Editing a minibinder against a RelE/ParE family toxin

The target, a type II toxin-antitoxin system RelE/ParE family toxin from Moorena: MTFSMQKSALFMRQWRDYAQNYKNRAGVDVAERFIAAVEQALDFIKNNPYACALYDAGEGYEDLQVYQFRKWRLQGFPHAVLFRLEDNATILVEVLYAHKMHIPSRLMSDMEGI

The starting binder, 86 residues long: SLRARFRRLLRRYRRLRRRYAAAYRRLARLGILDPDDYEYEVMDYEFQHDGDVNFDDPDGARAVIQLLEDKEDELQDAYDALMDML

Here is the predicted structure of the unmutated complex.
């Protein structure tokens, strides 16, 4: 099955901001590796969306289950892509979060703004 | 099972990554490599998908296993390059 992919404005802003932070902190080479890691994750998701497990946000966040988010961590960086599948084989890439965030509460808040 | 195969492969990969990190630190102590690059060089070989794989999708799980095998080949080459410097 061929999937189309749409990336949210929030995801794109997060990607840009994390890359800029790596450039400032560690230089262009590390920032370019981060950018490539995100691209590789998106490519894997596009070709294998069901390989990525359904995200269980845990007790107290059961309302998130309606969205059927899936999570895929980056290779070599402490971030994860959260995405969901829509009818008509569309992948909605919603957010890019650092692992230190409390993902359930941040995701709940961000979905209220979407 | 694909889950057991993935876990065995991931353990093997992580052992190799530890050897790579140790070799890197030794070369940095010798002044051959820059110790400031250690975190990012070792981070480049971090594999963090172990909680994210849907083993109820066997084709997807096989794709993850292939991804890890490919990354292990890259890591082996990187490790061999460091050992050649010693």
């Amino acid at each position: 099955m061929t999937f189309s992919m749409q990336k949210s404005a929030l995801f794109m802003r997060q990607w840009r901001d994390y890359a800029q932070n790596y450039k400032n902190r560690a230089g262009v080479d590390v920032a370019e590796r981060f950018i490539a890691a995100v691209e590789q994750a998106l490519d894997f998701i596009k070709n294998n969306p069901y390989a990525c497990a359904l995200y269980d946000a845990g007790e107290g966040y059961e309302d998130l289950q309606v969205y059927q988010f899936r999570k895929w961590r980056l290779q070599g960086f402490p971030h994860a892509v959260l995405f969901r599948l829509e009818d008509n084989a569309t992948i909605l890439v919603e957010v890019l979060y650092a692992h230190k965030m409390h993902i359930p509460s941040r995701l709940m808040s961000d979905m209220e703004g979407i | 099972s694909l889950r057991a195969r993935f876990r065995r492969l991931l353990r093997r990969y992580r052992r190799l990554r530890r050897r790579y990190a140790a070799a890197y630190r030794r070369l940095a102590r010798l002044g051959i490599l820059d110790p400031d690059d250690y975190e990012y060089e070792v981070m480049d070989y971090e594999f963090q998908h172990d909680g994210d794989v849907n083993f109820d999708d066997p084709d997807g799980a096989r794709a993850v296993i292939q991804l890890l095998e490919d990354k292990e080949d890259e890591l082996q080459d990187a490790y061999d390059a460091l050992m050649d410097m010693l």

The site centres on the target's strand from Arg70 to Leu74 and the following loop, Gln75 to Pro78. A long binder loop runs along this stretch and reaches target Tyr50, Ala51 and Ala53. The binder's second helix meets target Ala26, Val30 and Arg33, and its third covers target Phe44.

All structures and effects on binding here are computed by a model, not measured. Each round edits the working design, the best binder so far, and its edits carry forward only if it comes out ahead.

Q: What do Tyr45His and Glu46Ser do to the starting binder?

A: The pair comes out about level in the prediction. His45 grazes target Gln75, as the tyrosine does. Ser46 keeps a backbone hydrogen bond to target Gln75 and drops another to Gly76, at little apparent cost.

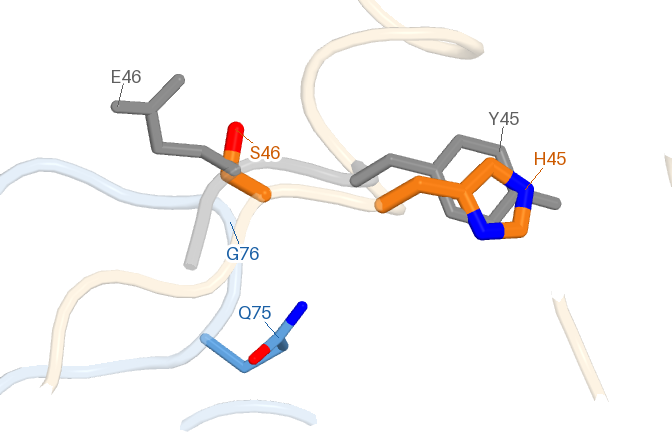
Tyr45His and Glu46Ser beside target Gln75 and Gly76, with old side chains gray, new ones orange and target residues blue. In every panel, a dashed line is a polar contact in that particular model; the text goes by what most predictions agree on, which may be fewer bonds.

Q: How about Met43Lys with Asp57Leu?

A: This falls far behind, and the model cannot place the binder with confidence. Met43 rests on target Gly76 and Phe77, while Asp57 lies against target Tyr50 and hydrogen-bonds to Ala51's backbone. Charging a nonpolar contact or removing a polar anchor could each be responsible.

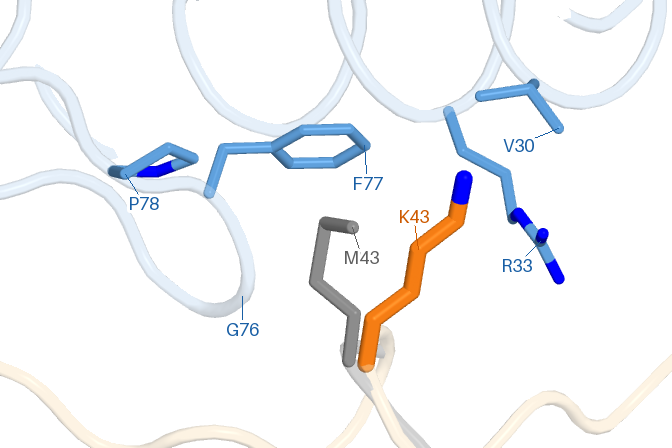
Met43Lys laid onto the earlier pose, near target Gly76, Phe77 and Pro78.

Q: Where do His49Asn, Gly60Glu and Lys71Ser lead?

A: Far behind, with no reliable pose. In the working design, His49 contacts target Trp72 and Arg73, Gly60 sits near target Ala51, and binder Lys71 leans on target Gln75. Glutamate may crowd the space glycine leaves, but the edits cannot be separated.

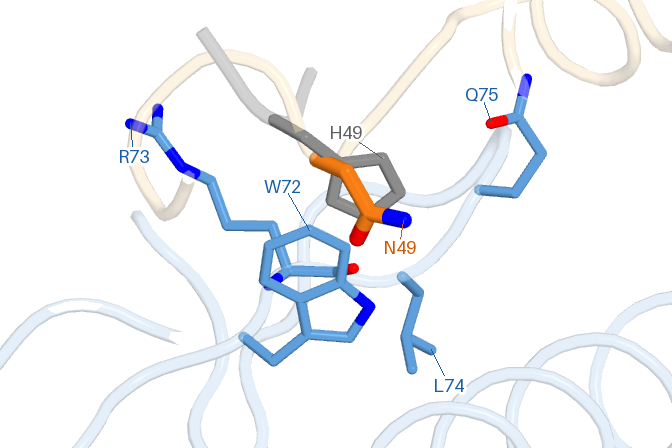
His49Asn laid onto the earlier pose, along target Trp72 to Gln75.

Q: What if a side chain is shortened by one carbon, as in Gln48Asn?

A: The prediction hardly moves. The backbone hydrogen bond to target Arg73 stays, and the shorter amide bonds to the target backbone at Leu74 instead of Phe77, apparently an even trade.

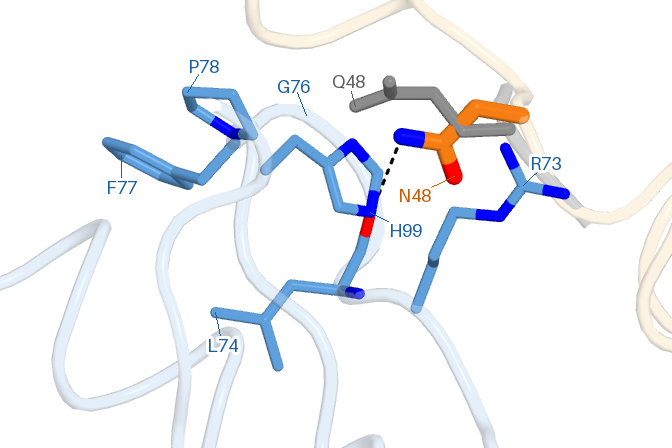
Gln48Asn among target Arg73, Leu74 and Phe77.

Q: What does Asp57Trp do on its own?

A: It lands far behind, and the binder's placement becomes uncertain. Tryptophan probably cannot reproduce the small aspartate's hydrogen bond to the backbone of target Ala51, or its fit against Tyr50. The earlier leucine may share that problem.

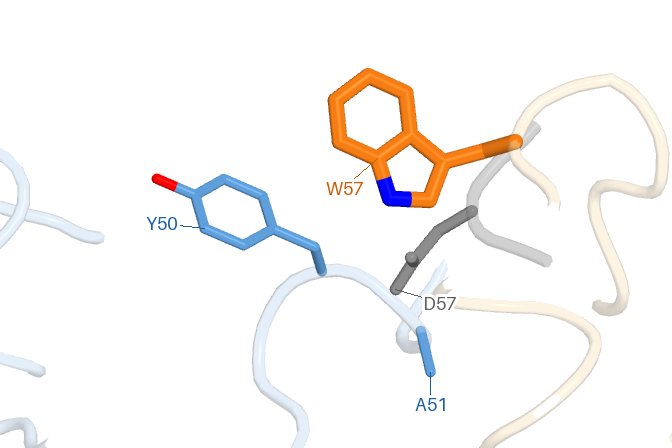
Asp57Trp beside target Tyr50 and Ala51.

Q: What comes of reversing a charge with Asp44Arg?

A: It comes out ahead in the prediction and joins the working design. The aspartate only brushes the target, whereas arginine lies against target Arg33. Two positive charges end up close, but arginines can stack, and the added packing plausibly outweighs the repulsion.

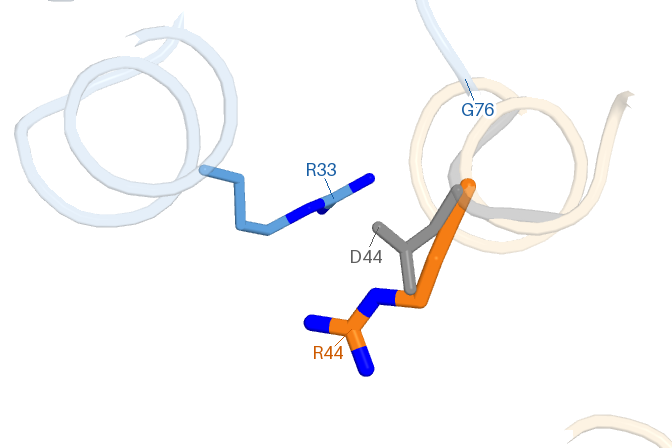
Asp44Arg with target Arg33 and Gly76.

Q: How do Gln48Trp, Ala63Met and Val64Glu fare together?

A: They finish far behind, without a trustworthy pose. Gln48 lies on target Arg73, Ala63 and Val64 cover target Phe44, and Val64 also meets Trp72. Burying a charge against those rings is a likely cost, though either bulky edit could contribute.

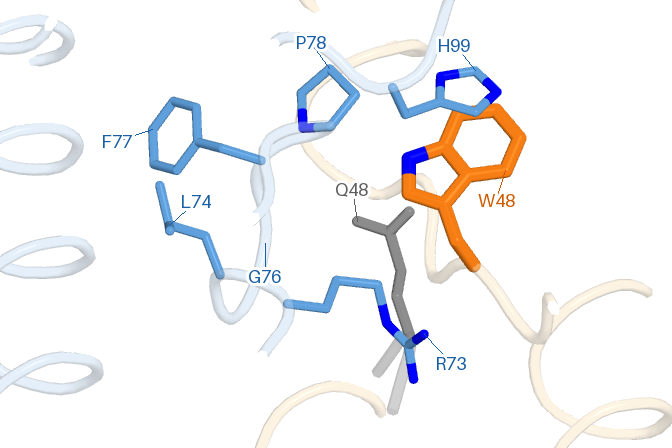
Gln48Trp near target Arg73, Leu74 and Phe77.

Q: And Tyr13Asn, Gly51Lys and Asn54Met?

A: The prediction puts them behind. Position 13 has no lasting target contact, and 51 only skims target Ala53, before and after. Met54 keeps its packing but loses the amide's hydrogen bond to the backbone of target Tyr50, and binder Asp57 loses its bond to target Ala51. Those losses may explain the drop.

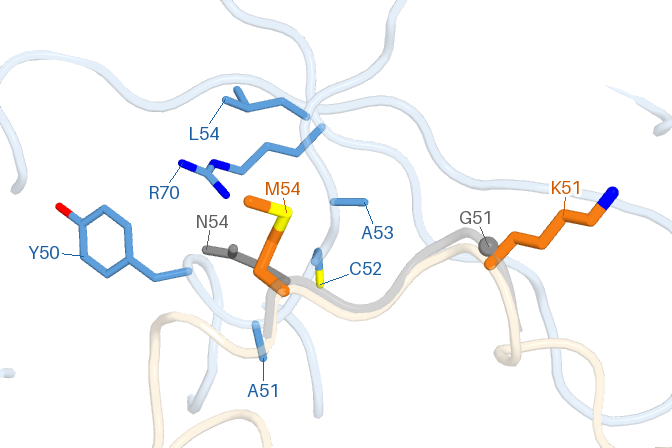
Asn54Met and Gly51Lys near target Tyr50, Ala51 and Ala53.

Q: What happens when Glu46Asn and Asp52Val remove two negative charges?

A: The variant comes out behind. Both positions keep their backbone hydrogen bonds, but valine offers only packing where Asp52 forms salt bridges with target Lys71 and Arg73. It may be too small to repay that loss.

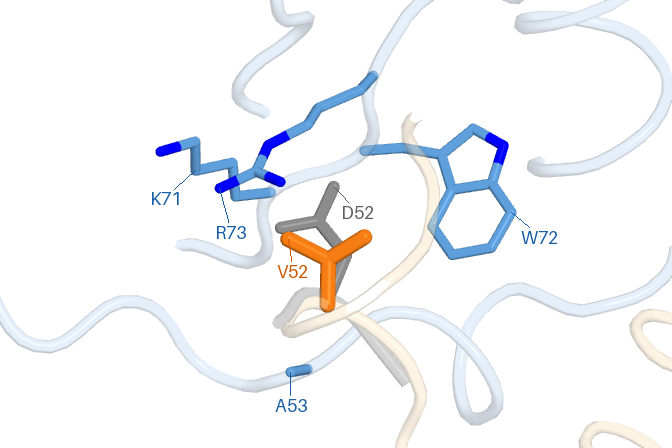
Asp52Val facing target Lys71, Trp72 and Arg73.

Q: What follows from Tyr40Lys, Asn54Gly and Val64Leu?

A: The design drops far behind, with no convincing fit. The edits remove a ring from target Tyr22, Ala26 and Val30, delete the amide that bonds to target Tyr50, and add bulk against target Phe44 and Trp72. Any of these could matter.

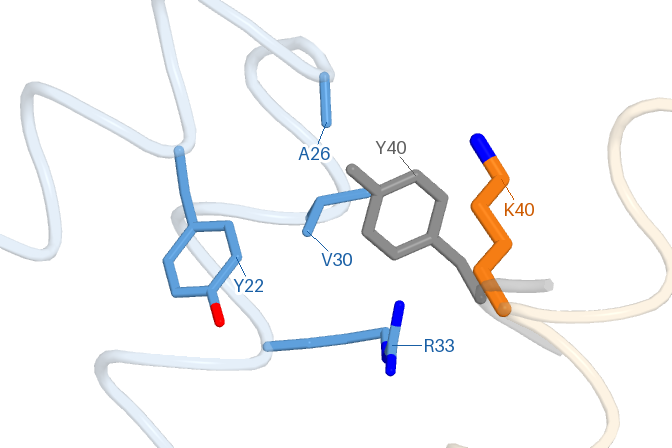
Tyr40Lys beside target Tyr22, Ala26, Val30 and Arg33.

Q: How does Gln48Asn behave with binder Arg44 in place?

A: It again comes out level and is not kept. Asparagine retains the packing on target Arg73 and adds a backbone hydrogen bond to it, while binder Met43 slips off target Gly76.

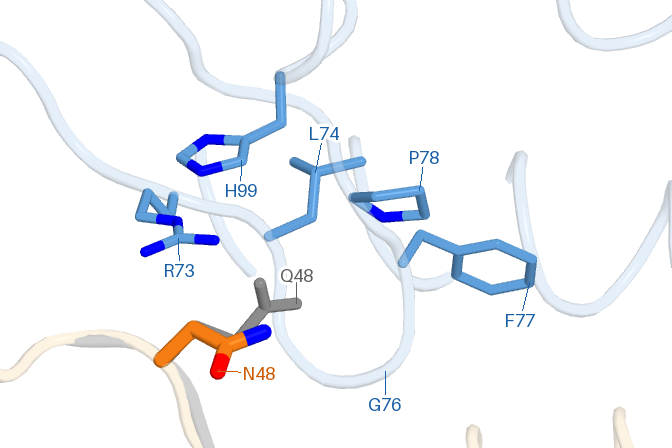
Gln48Asn with target Arg73, Leu74 and Gly76.

Q: What about Asp52Trp with Lys71Asn?

A: This pair comes out ahead, and both edits carry forward. Trp52 gives up the salt bridges but spreads across target Lys71, Trp72, Arg73, Ala80 and His99, keeping the backbone bond to Ala53. Binder Asn71 turns a glancing contact with target Gln75 into a hydrogen bond. Either change could supply the gain.

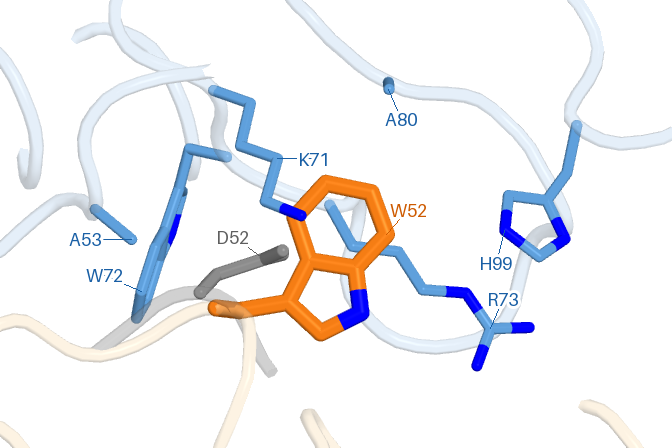
Asp52Trp among target Lys71, Trp72, Arg73, Ala80 and His99.

Q: Where do Tyr40Val and Trp52Glu leave the design?

A: Far behind in the prediction. Valine scarcely reaches the target helix where tyrosine covers Tyr22, Ala26 and Val30. Glu52 covers less than tryptophan but forms a salt bridge with target Lys71. Since aspartate serves at 52 earlier, the missing tyrosine is the likelier cause, though it is not isolated.

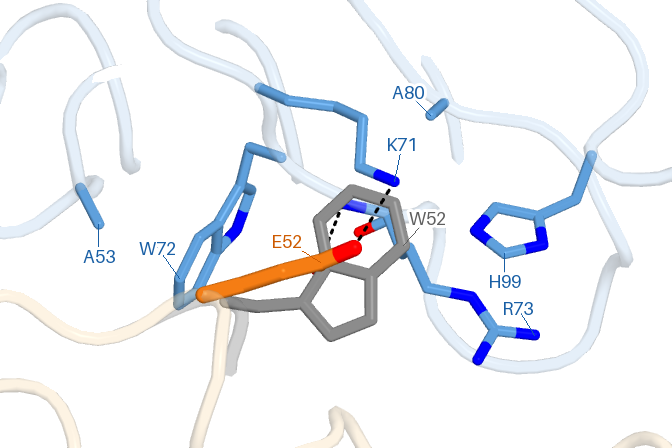
Trp52Glu near target Ala53, Lys71 and Arg73.

Q: What is the effect of Tyr45Leu with Glu46Asp?

A: They trail by a wide margin. Leu45 loses a faint contact with target Gln75. Asp46 keeps the salt bridge that Glu46 now makes with target Arg73, but its backbone bond moves from target Gln75 to Gly76. Binder Gln48 loses contacts while His49 gains some, so the loop may settle less favorably.

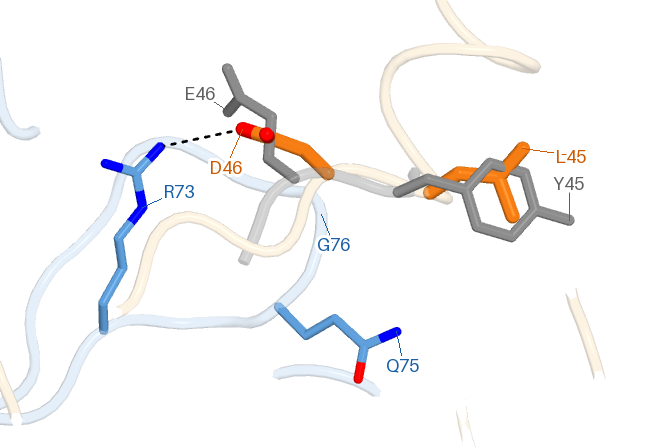
Glu46Asp and Tyr45Leu by target Arg73, Gln75 and Gly76.

Q: And Glu46Tyr alone?

A: It comes out far behind. The salt bridge to target Arg73 disappears, and binder Gln48 lets go of target Trp72 and the Arg73 backbone. Serine is tolerated here in the first round, so the ring's disturbance of the loop may matter more than the lost charge.

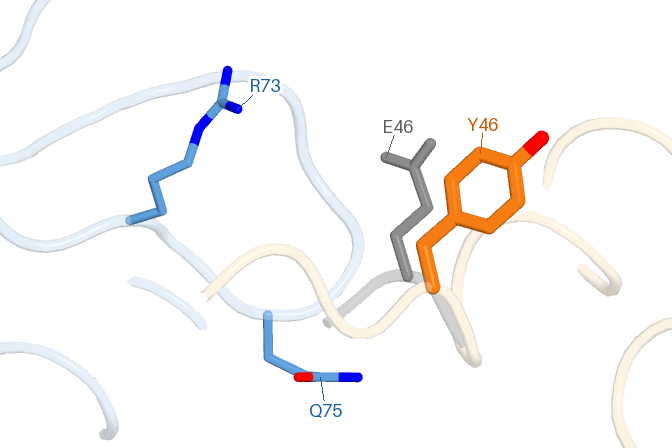
Glu46Tyr beside target Arg73 and Gln75.

Q: What does Asn54His change?

A: It puts the design far behind. Asparagine hydrogen-bonds to the target backbone at Tyr50 and Ala51; histidine makes neither bond and only rests on target Ala53. Binder Glu46 and Gln48 also lose bonds to target Arg73, suggesting that the compact amide helps position the whole loop.

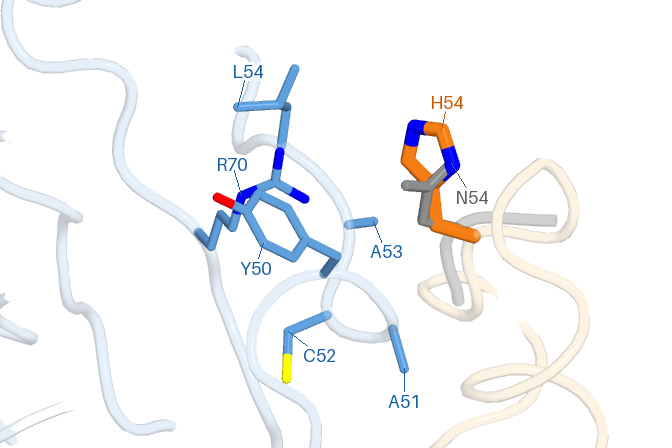
Asn54His with target Tyr50, Ala51 and Ala53.

Q: How do Arg17His, His49Gln and Trp52Asp turn out?

A: They come out ahead in the prediction and are kept. Position 17 still has no lasting target contact. His49 has drifted out of steady contact, whereas Gln49 lies on target Trp72 and Arg73 and hydrogen-bonds to Gln75 and the Arg73 backbone. Asp52 trades broad packing for salt bridges to target Lys71 and Arg73, while binder Glu46 loses its own bridge. No single edit can claim the gain.

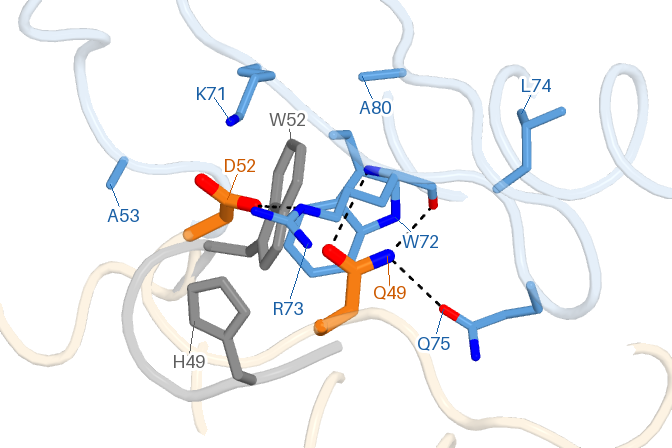
Trp52Asp and His49Gln along target Lys71 to Gln75.

That working design is the best overall: SLRARFRRLLRRYRRLHRRYAAAYRRLARLGILDPDDYEYEVMRYEFQQDGDVNFDDPDGARAVIQLLEDNEDELQDAYDALMDML

It carries Arg17His, Asp44Arg, His49Gln and Lys71Asn, and comes out far ahead of the start, with a confidently predicted interface.

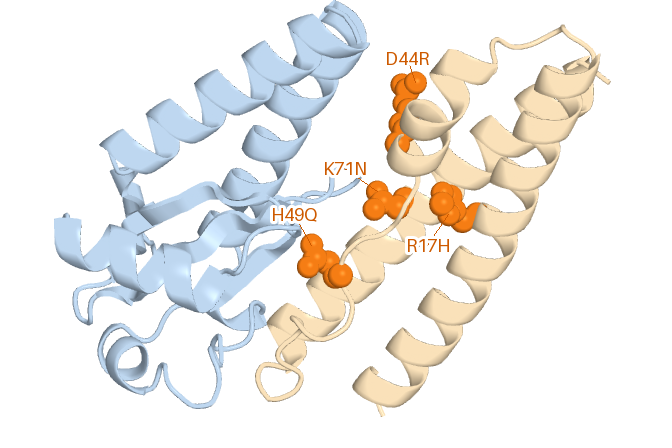
The final complex, with the target pale blue, the binder pale orange and side chains that differ from the start as orange spheres.

So what does this target want? The predictions favor a binder loop of compact polar residues that pair with the target's backbone. Asn54 and Asp57, facing target Tyr50 and Ala51, have the clearest support from single edits. Along the target strand, the favored design has glutamine at 49 and aspartate at 52, though tryptophan at 52 also features in a gain. Either amide serves at 48. Glutamate remains at 46, where the contacts only partly explain the preference.

On the flanks, the favored binder sets aromatic Tyr40 on target Tyr22, Ala26 and Val30, Glu41 and Arg44 beside target Arg33, and Met43 on target Phe77 and Pro78. Its nonpolar Ala63, Val64 and Leu67 cover target Phe44.

The predictions argue against bulky rings at binder positions 46, 54 and 57. Less firmly, because those edits come in groups, they also discourage losing the ring at 40 or placing a charge at 43 or 64.